The target is a HicA family toxin of a type II toxin-antitoxin system from Alphaproteobacteria: MNGREFIARVRKLARRNGIAVRFDRTRGKGSHGTLYYGERYTVVKDRRKSLKTGTLRGMCKQLGIDPDDL

The starting antibody Fv, numbered sequentially along each chain, is: VH: QVHLVQSGAEVKEPGSSVTVSCKASGGSIRDHAYSWVRQAPGQGLEWMGGIFLIVDSATSAQRFQGRVTFTADESTTTVYMDLSSLRSDDTAVYYCARLKRLISSGGGGSGSPYFDSWGQGTLVTVSS VL: EIVMTQSPATLSLSSGERATLSCRASRSINDFLAWYQQKPGQAPRLLIYDASTLFTGFSARFAGSGSGTEFTLTISSLQSEDSAIYYCQQNRLTNSKTFGQGTKVEIK

The site spans the target's Glu39 loop, the strands bearing Arg22, Tyr36 and Arg40, and helical Lys61. Heavy-chain CDR-H2 covers Tyr36, while CDR-H3 and light-chain CDR-L3 meet at Glu39 and Arg40. All structures and binding outcomes here are computed predictions, not measurements. Each step modifies the reference, the best design so far.

## Step 1: F52D, F32L, N95Y

Heavy-chain F52D replaces a ring lying against the target's Tyr36, Gly38 and Glu39. Light-chain F32L and N95Y alter contacts with Arg40 and Lys61, and with Ile19, respectively. The variant ranks worse. Tyr95 adds a hydrogen bond to the target's Ala20 backbone, but Asp52 and Leu32 only graze the surface. Lost aromatic packing, and an acid beside Glu39, may outweigh that gain.

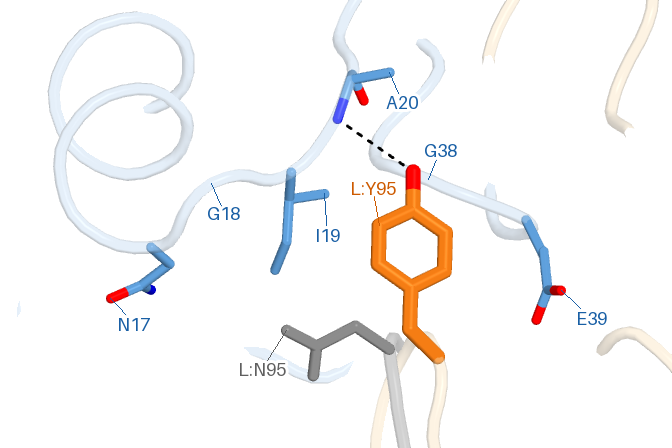
Light-chain N95Y near Ile19, Ala20 and Glu39, with the old side chain gray, the new one orange and target residues blue. These views use one predicted model apiece and draw its polar contacts as dashes; the text goes by what most predictions agree on, which may be fewer bonds.

## Step 2: S112I

Heavy-chain Ser112, in CDR-H3, hydrogen-bonds to the target's Arg40. S112I comes out ahead in the prediction and becomes the reference. Isoleucine packs against Arg40 and Gln62, while light-chain Asn91 and Arg92 gain hydrogen bonds to Arg40. Arginine's long hydrocarbon stem probably welcomes a nonpolar neighbor when other groups supply the polar contacts.

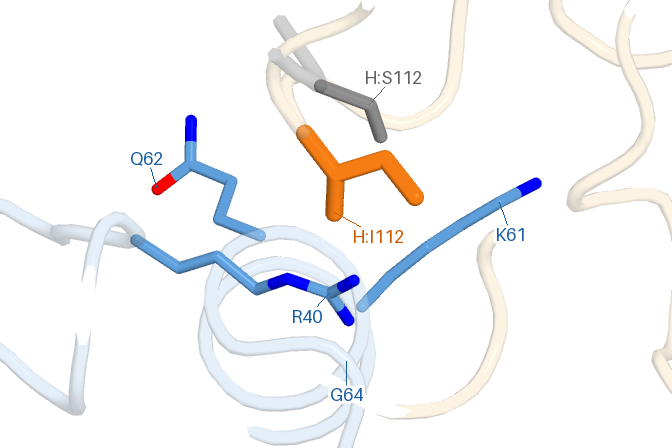
Heavy-chain S112I beside Arg40 and Gln62.

## Step 3: G109L, T94I

Heavy-chain G109L changes a glycine with no steady target contact. Light-chain T94I changes a threonine that touches Ile19, Tyr37 and Arg40 and hydrogen-bonds to Glu39. The pair gives a better predicted binder and is kept. Leu109 reaches the target helix at Gly58, and Ile94 trades the hydrogen bond for packing that extends over Gly38 and Glu39. Either added nonpolar surface could explain the gain.

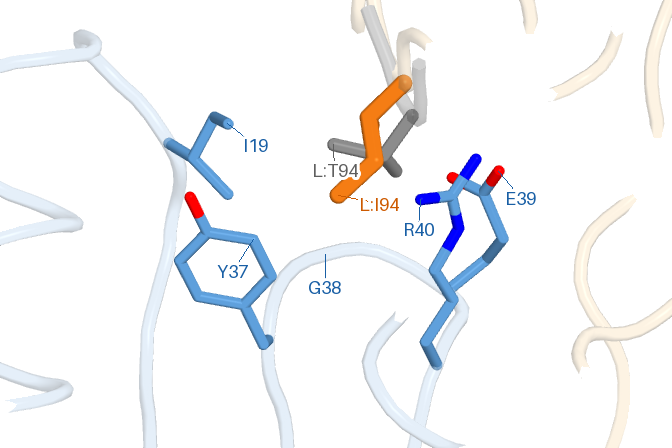
Light-chain T94I among Ile19, Tyr37, Glu39 and Arg40.

## Step 4: N91F

Light-chain Asn91, in CDR-L3, hydrogen-bonds through its backbone to the target's Arg40. N91F is predicted to be helpful and carries forward. The backbone bond persists, and light-chain Lys97 no longer sits close to the like-charged Arg40. That may relieve repulsion, though the ring makes no new target contact to explain the result.

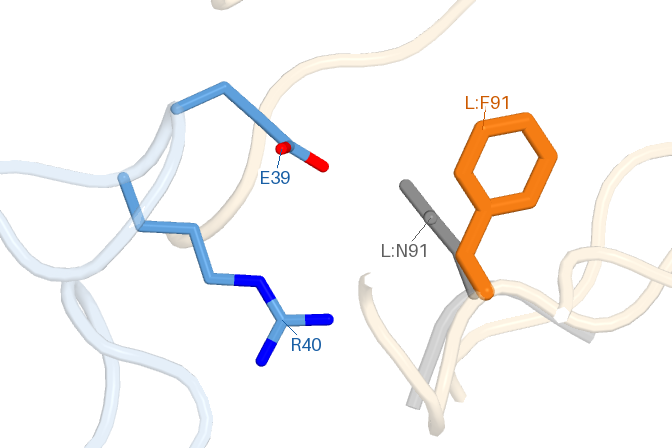
Light-chain N91F near Glu39 and Arg40.

## Step 5: I54K, F32Y

Heavy-chain I54K changes a residue that rests on the target's Tyr36 and bonds through its backbone to Arg22. Light-chain F32Y changes a ring now touching Gly64. The variant ranks about level, so the reference stays. These contacts all survive, and Lys54 adds a salt bridge to the target's Asp24. An exposed ion pair may barely repay the cost of displacing water.

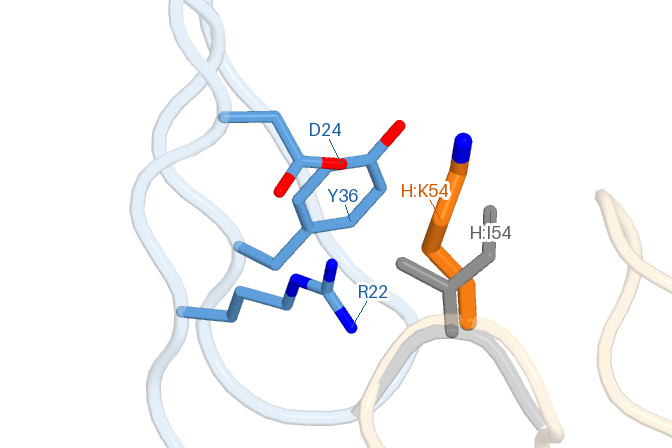
Heavy-chain I54K with Arg22, Asp24 and Tyr36.

## Step 6: I54K, F32Y, T53N

The same pair is joined by light-chain T53N, at a CDR-L2 position off the interface. The combination is predicted to be harmless but is not adopted. The Asp24 salt bridge recurs, and Asn53, like threonine, finds no lasting partner on the target.

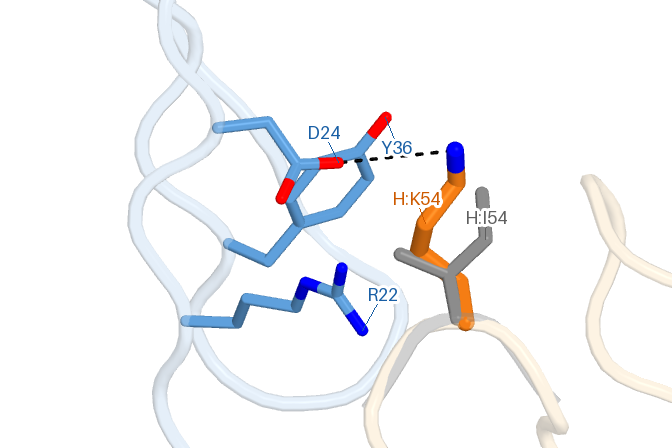
Heavy-chain I54K beside Arg22, Asp24 and Tyr36.

## Step 7: A33G, I54F, G111P

These heavy-chain replacements affect Ala33, against the target's Glu39; Ile54, at Arg22 and Tyr36; and Gly111, grazing Lys61 and Gln62. The design falls far behind in the prediction. The pose shifts: Gly33 loses contact, Phe54 packs on Glu39 instead of Tyr36, and heavy-chain Phe52 and Val55 leave Tyr36 and Ala20, respectively. Disrupted CDR-H2 packing is a likely cause, but no single replacement can be blamed.

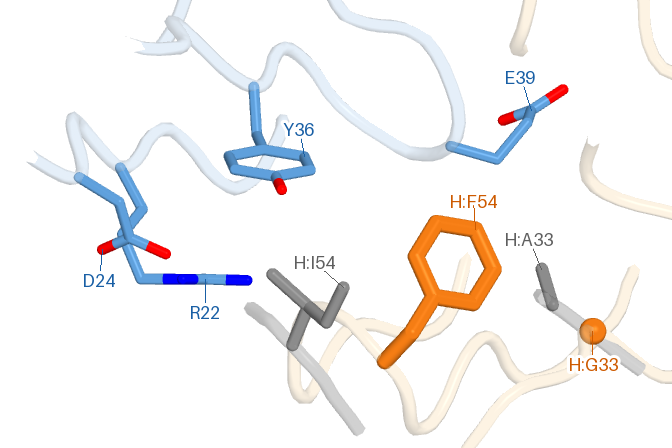
Heavy-chain I54F and A33G near Arg22, Tyr36 and Glu39.

## Step 8: F32Y

Light-chain F32Y now appears alone, at the ring touching the target's Gly64. Predicted binding is essentially unchanged, and the reference stands. Tyrosine makes the same contact, so its hydroxyl apparently adds little. This also suggests that I54K was roughly neutral in step 5.

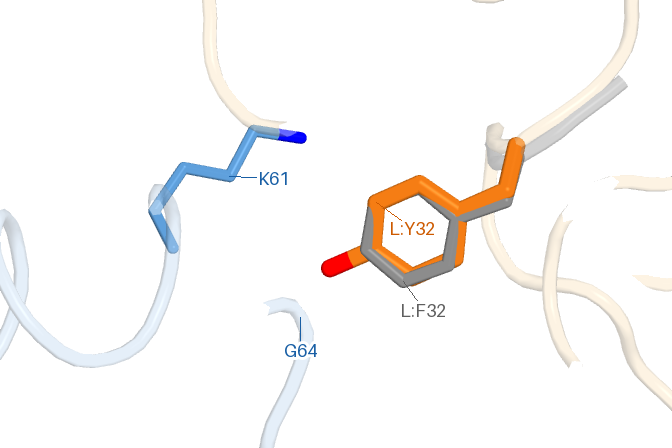
Light-chain F32Y near Lys61 and Gly64.

## Step 9: I94F

Light-chain Ile94 lies against the target's Ile19, Tyr37, Glu39 and Arg40. I94F gives a far poorer predicted binder. The ring keeps most of these neighbors but exchanges Glu39 for Gly38, and heavy-chain Pro113 also loses Glu39. Phenylalanine is probably too bulky here, unsettling the packing around the loop.

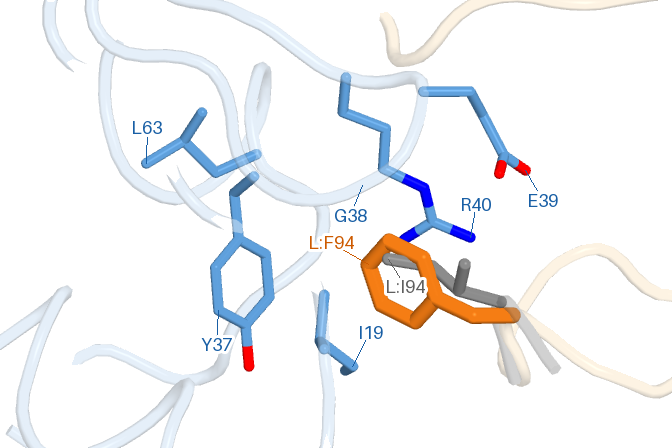
Light-chain I94F among Ile19, Tyr37, Gly38 and Arg40.

## Step 10: I54F, R92N, L93I

Heavy-chain I54F, at Arg22 and Tyr36, accompanies light-chain R92N and L93I. Arg92 bonds through its backbone to the target's Arg40, which Leu93 only brushes. The variant ranks far worse. It cannot be placed reliably on the target, so its contacts are unknown. Sharing I54F with step 7 makes that ring a suspect, without isolating it.

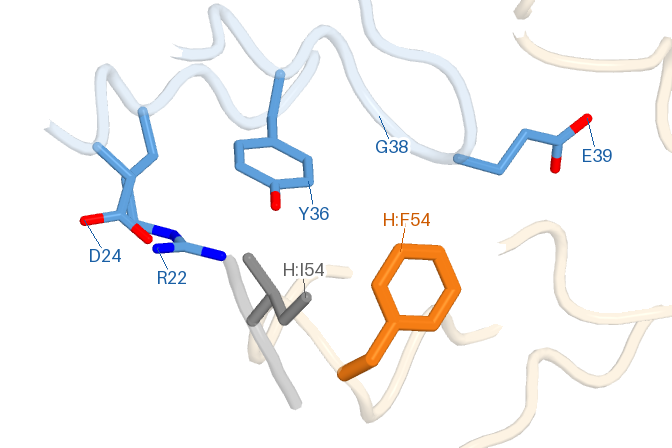
Heavy-chain I54F near Arg22, Tyr36 and Glu39.

## Step 11: R101Y, G111K, L93I

Heavy-chain R101Y changes an arginine that bonds to the target's Tyr41 backbone and packs against Tyr41 and Gln62. Heavy-chain G111K and light-chain L93I change marginal contacts with the helix and Arg40, respectively. Together they are predicted to be very harmful. Tyr101 holds Tyr41 but loses Gln62, Ile93 loses touch, and Lys111 meets the target's Lys61. Adjacent positive charges, or the loss of glycine's flexibility, may contribute.

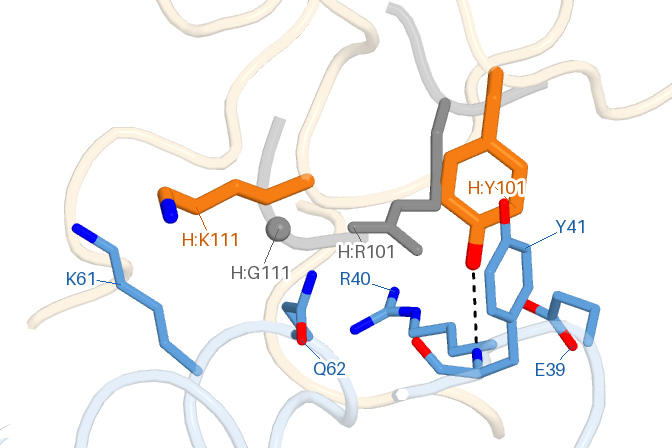
Heavy-chain R101Y and G111K near Tyr41, Lys61 and Gln62.

## Step 12: I103P, S104G, D31T

Heavy-chain I103P and S104G and light-chain D31T all change residues without steady target contacts. This design ranks better and becomes the reference. The new residues also stay clear of the target, but heavy-chain Leu109 now packs against Gly58 and Lys61 and forms a backbone hydrogen bond with Lys61. Proline and glycine may reshape CDR-H3 to seat it there, although the three effects cannot be separated.

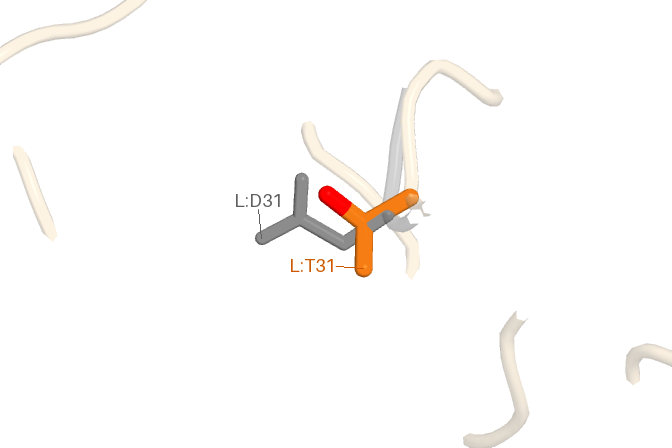
Light-chain D31T, with no target residue close enough to draw.

## Step 13: I54Y, P113Q

Heavy-chain I54Y alters the Arg22 and Tyr36 contact, while heavy-chain P113Q replaces a proline lying against the target's Glu39 and Arg40. The pair comes out far behind in the prediction, with no dependable binding pose. Another ring at position 54 may fit badly, or losing proline may loosen CDR-H3.

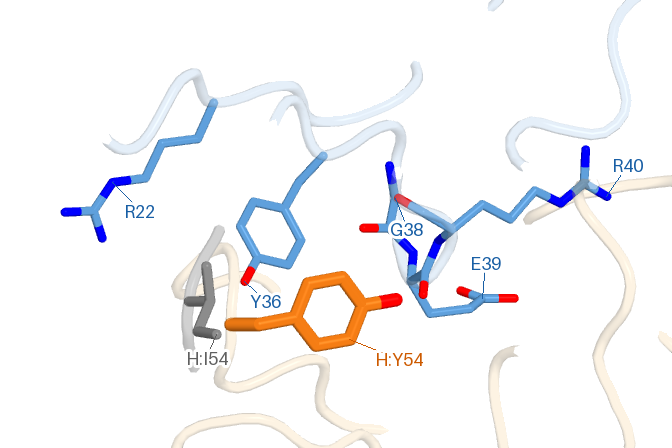
Heavy-chain I54Y, laid onto the reference pose, near Arg22 and Tyr36.

## Step 14: S110G, I112L, K97Y

Heavy-chain S110G and I112L change residues that graze the target helix and pack against Arg40, respectively. Light-chain K97Y replaces the salt-bridge partner of the target's Glu39. The result is a much poorer predicted binder. Tyr97 hydrogen-bonds to Glu39 and Arg40 but offers no charge. Gly110 loses contact, Leu112 leaves Arg40, and heavy-chain Leu109 loses Gly58 and its Lys61 bond. Any of these losses could matter.

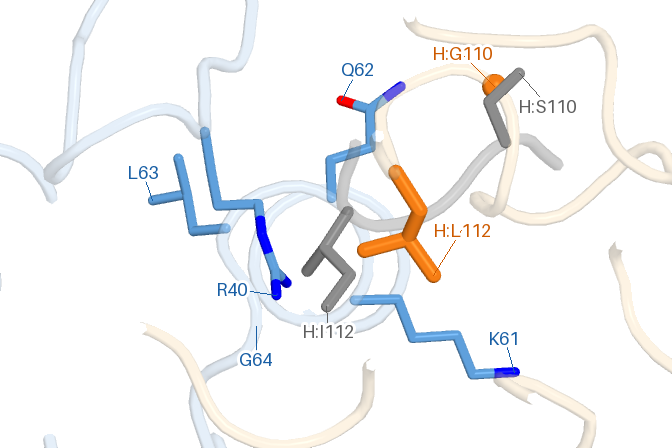
Heavy-chain I112L and S110G near Arg40, Lys61 and Gln62.

## Step 15: G111F, I112T, I94F

Heavy-chain G111F and I112T, by the target helix and Arg40, join light-chain I94F at the Ile19 and Tyr37 patch. The combination ranks far worse. Phe111 touches Lys61 and Thr112 hydrogen-bonds to Arg40, but heavy-chain Leu109 loses Gly58 and Lys61, and Phe94 again misses Glu39. Given step 9, I94F alone might account for the drop.

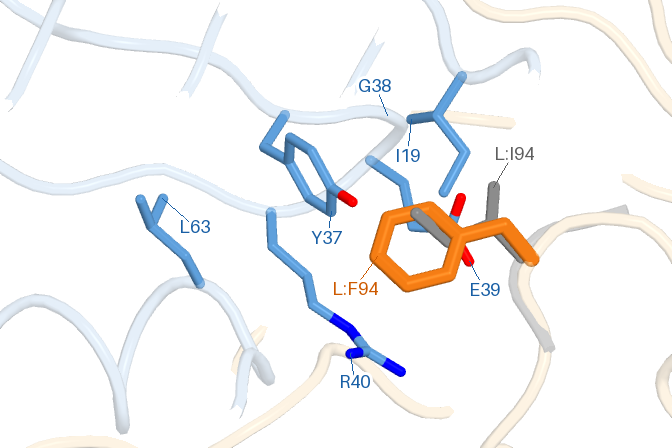
Light-chain I94F beside Ile19, Tyr37 and Arg40.

## Step 16: V55L

Heavy-chain Val55, in CDR-H2, rests on the target's Ala20 and Tyr36. V55L comes out about even in the prediction and is not kept. Leucine retains Ala20 and exchanges Tyr36 for Arg22 and Gly38, apparently a fair trade.

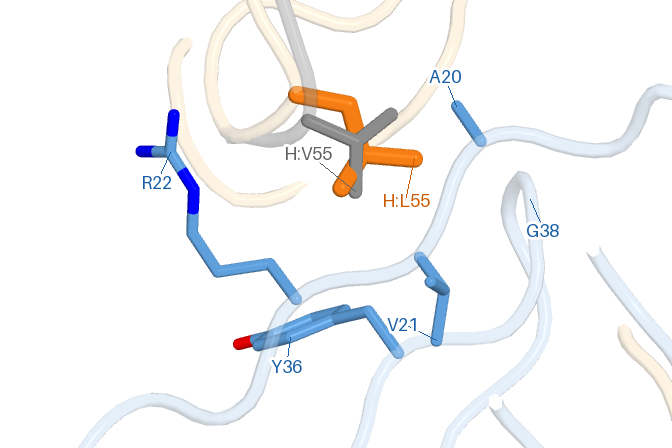
Heavy-chain V55L among Ala20, Arg22, Tyr36 and Gly38.

## Step 17: S110W, P113K, I94L

Heavy-chain S110W, at the edge of the target helix, and P113K, over Glu39 and Arg40, accompany light-chain I94L at Ile19 and Tyr37. The set is predicted to be strongly harmful. Leu94 keeps isoleucine's contacts and Trp110 reaches Gln62. Lys113 bonds to the Glu39 backbone but leaves Arg40, while heavy-chain Leu109 loses Gly58, Gln62 and its Lys61 bond. A distorted CDR-H3 seems the likeliest explanation.

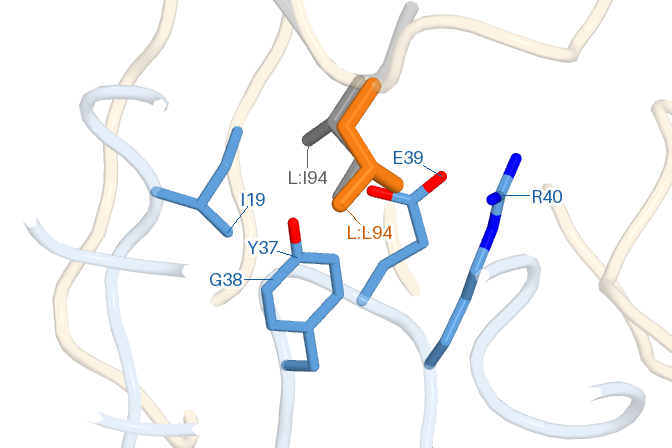
Light-chain I94L among Ile19, Tyr37, Glu39 and Arg40.

## Step 18: I54K, I94T

Heavy-chain I54K, at Arg22 and Tyr36, is paired with light-chain I94T, restoring threonine where isoleucine touches Ile19, Tyr37, Glu39 and Arg40. The variant ranks worse. Lys54 again pairs with the target's Asp24, but Thr94 retains only Ile19. Since I54K seemed neutral earlier, the lost packing at position 94 is the probable cause.

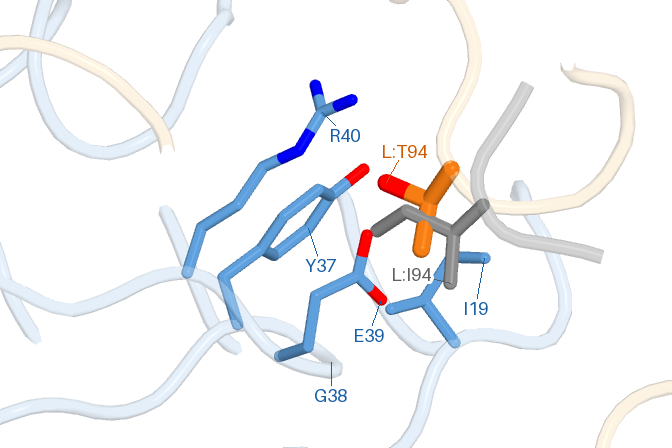
Light-chain I94T near Ile19, Tyr37 and Arg40.

## The resulting design

The best design is that of step 12, a far better predicted binder than the start, with a confidently modeled interface. It carries heavy-chain I103P, S104G, G109L and S112I, and light-chain D31T, N91F and T94I.

Its sequence is: VH: QVHLVQSGAEVKEPGSSVTVSCKASGGSIRDHAYSWVRQAPGQGLEWMGGIFLIVDSATSAQRFQGRVTFTADESTTTVYMDLSSLRSDDTAVYYCARLKRLPGSGGGLSGIPYFDSWGQGTLVTVSS VL: EIVMTQSPATLSLSSGERATLSCRASRSINTFLAWYQQKPGQAPRLLIYDASTLFTGFSARFAGSGSGTEFTLTISSLQSEDSAIYYCQQFRLINSKTFGQGTKVEIK

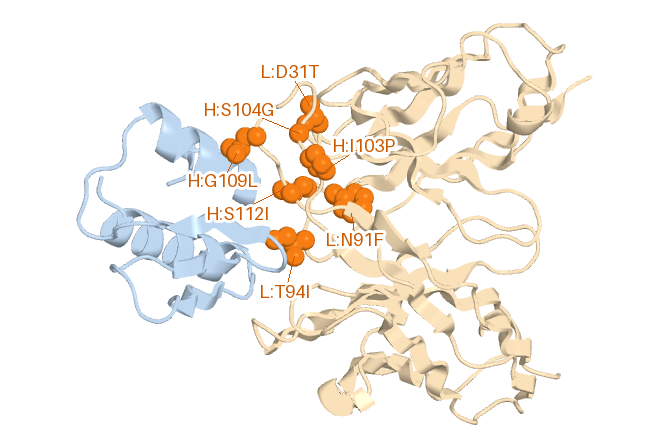
The whole complex, with the target pale blue, the binder pale orange and changed side chains as orange spheres.

The predictions favor close, mostly nonpolar packing around the target's Glu39 and Arg40: isoleucine at light-chain 94 and heavy-chain 112, alongside heavy-chain Pro113. Light-chain Lys97 supplies the positive charge for Glu39, while the backbones of light-chain Phe91 and Arg92 hold Arg40. On the flanks, the favored design keeps heavy-chain Phe52 and non-aromatic residues at 54 and 55 over the Tyr36 region, Arg101 at Tyr41, and Leu109 on the helix.

The clearest thing to avoid is phenylalanine at light-chain 94. Rings at heavy-chain 54 and replacements of heavy-chain Gly111 or Pro113 also look unfavorable, though they appear only in combinations. An extra salt bridge at Asp24 brings no evident predicted gain, and new hydrogen bonds do not appear to compensate for lost packing.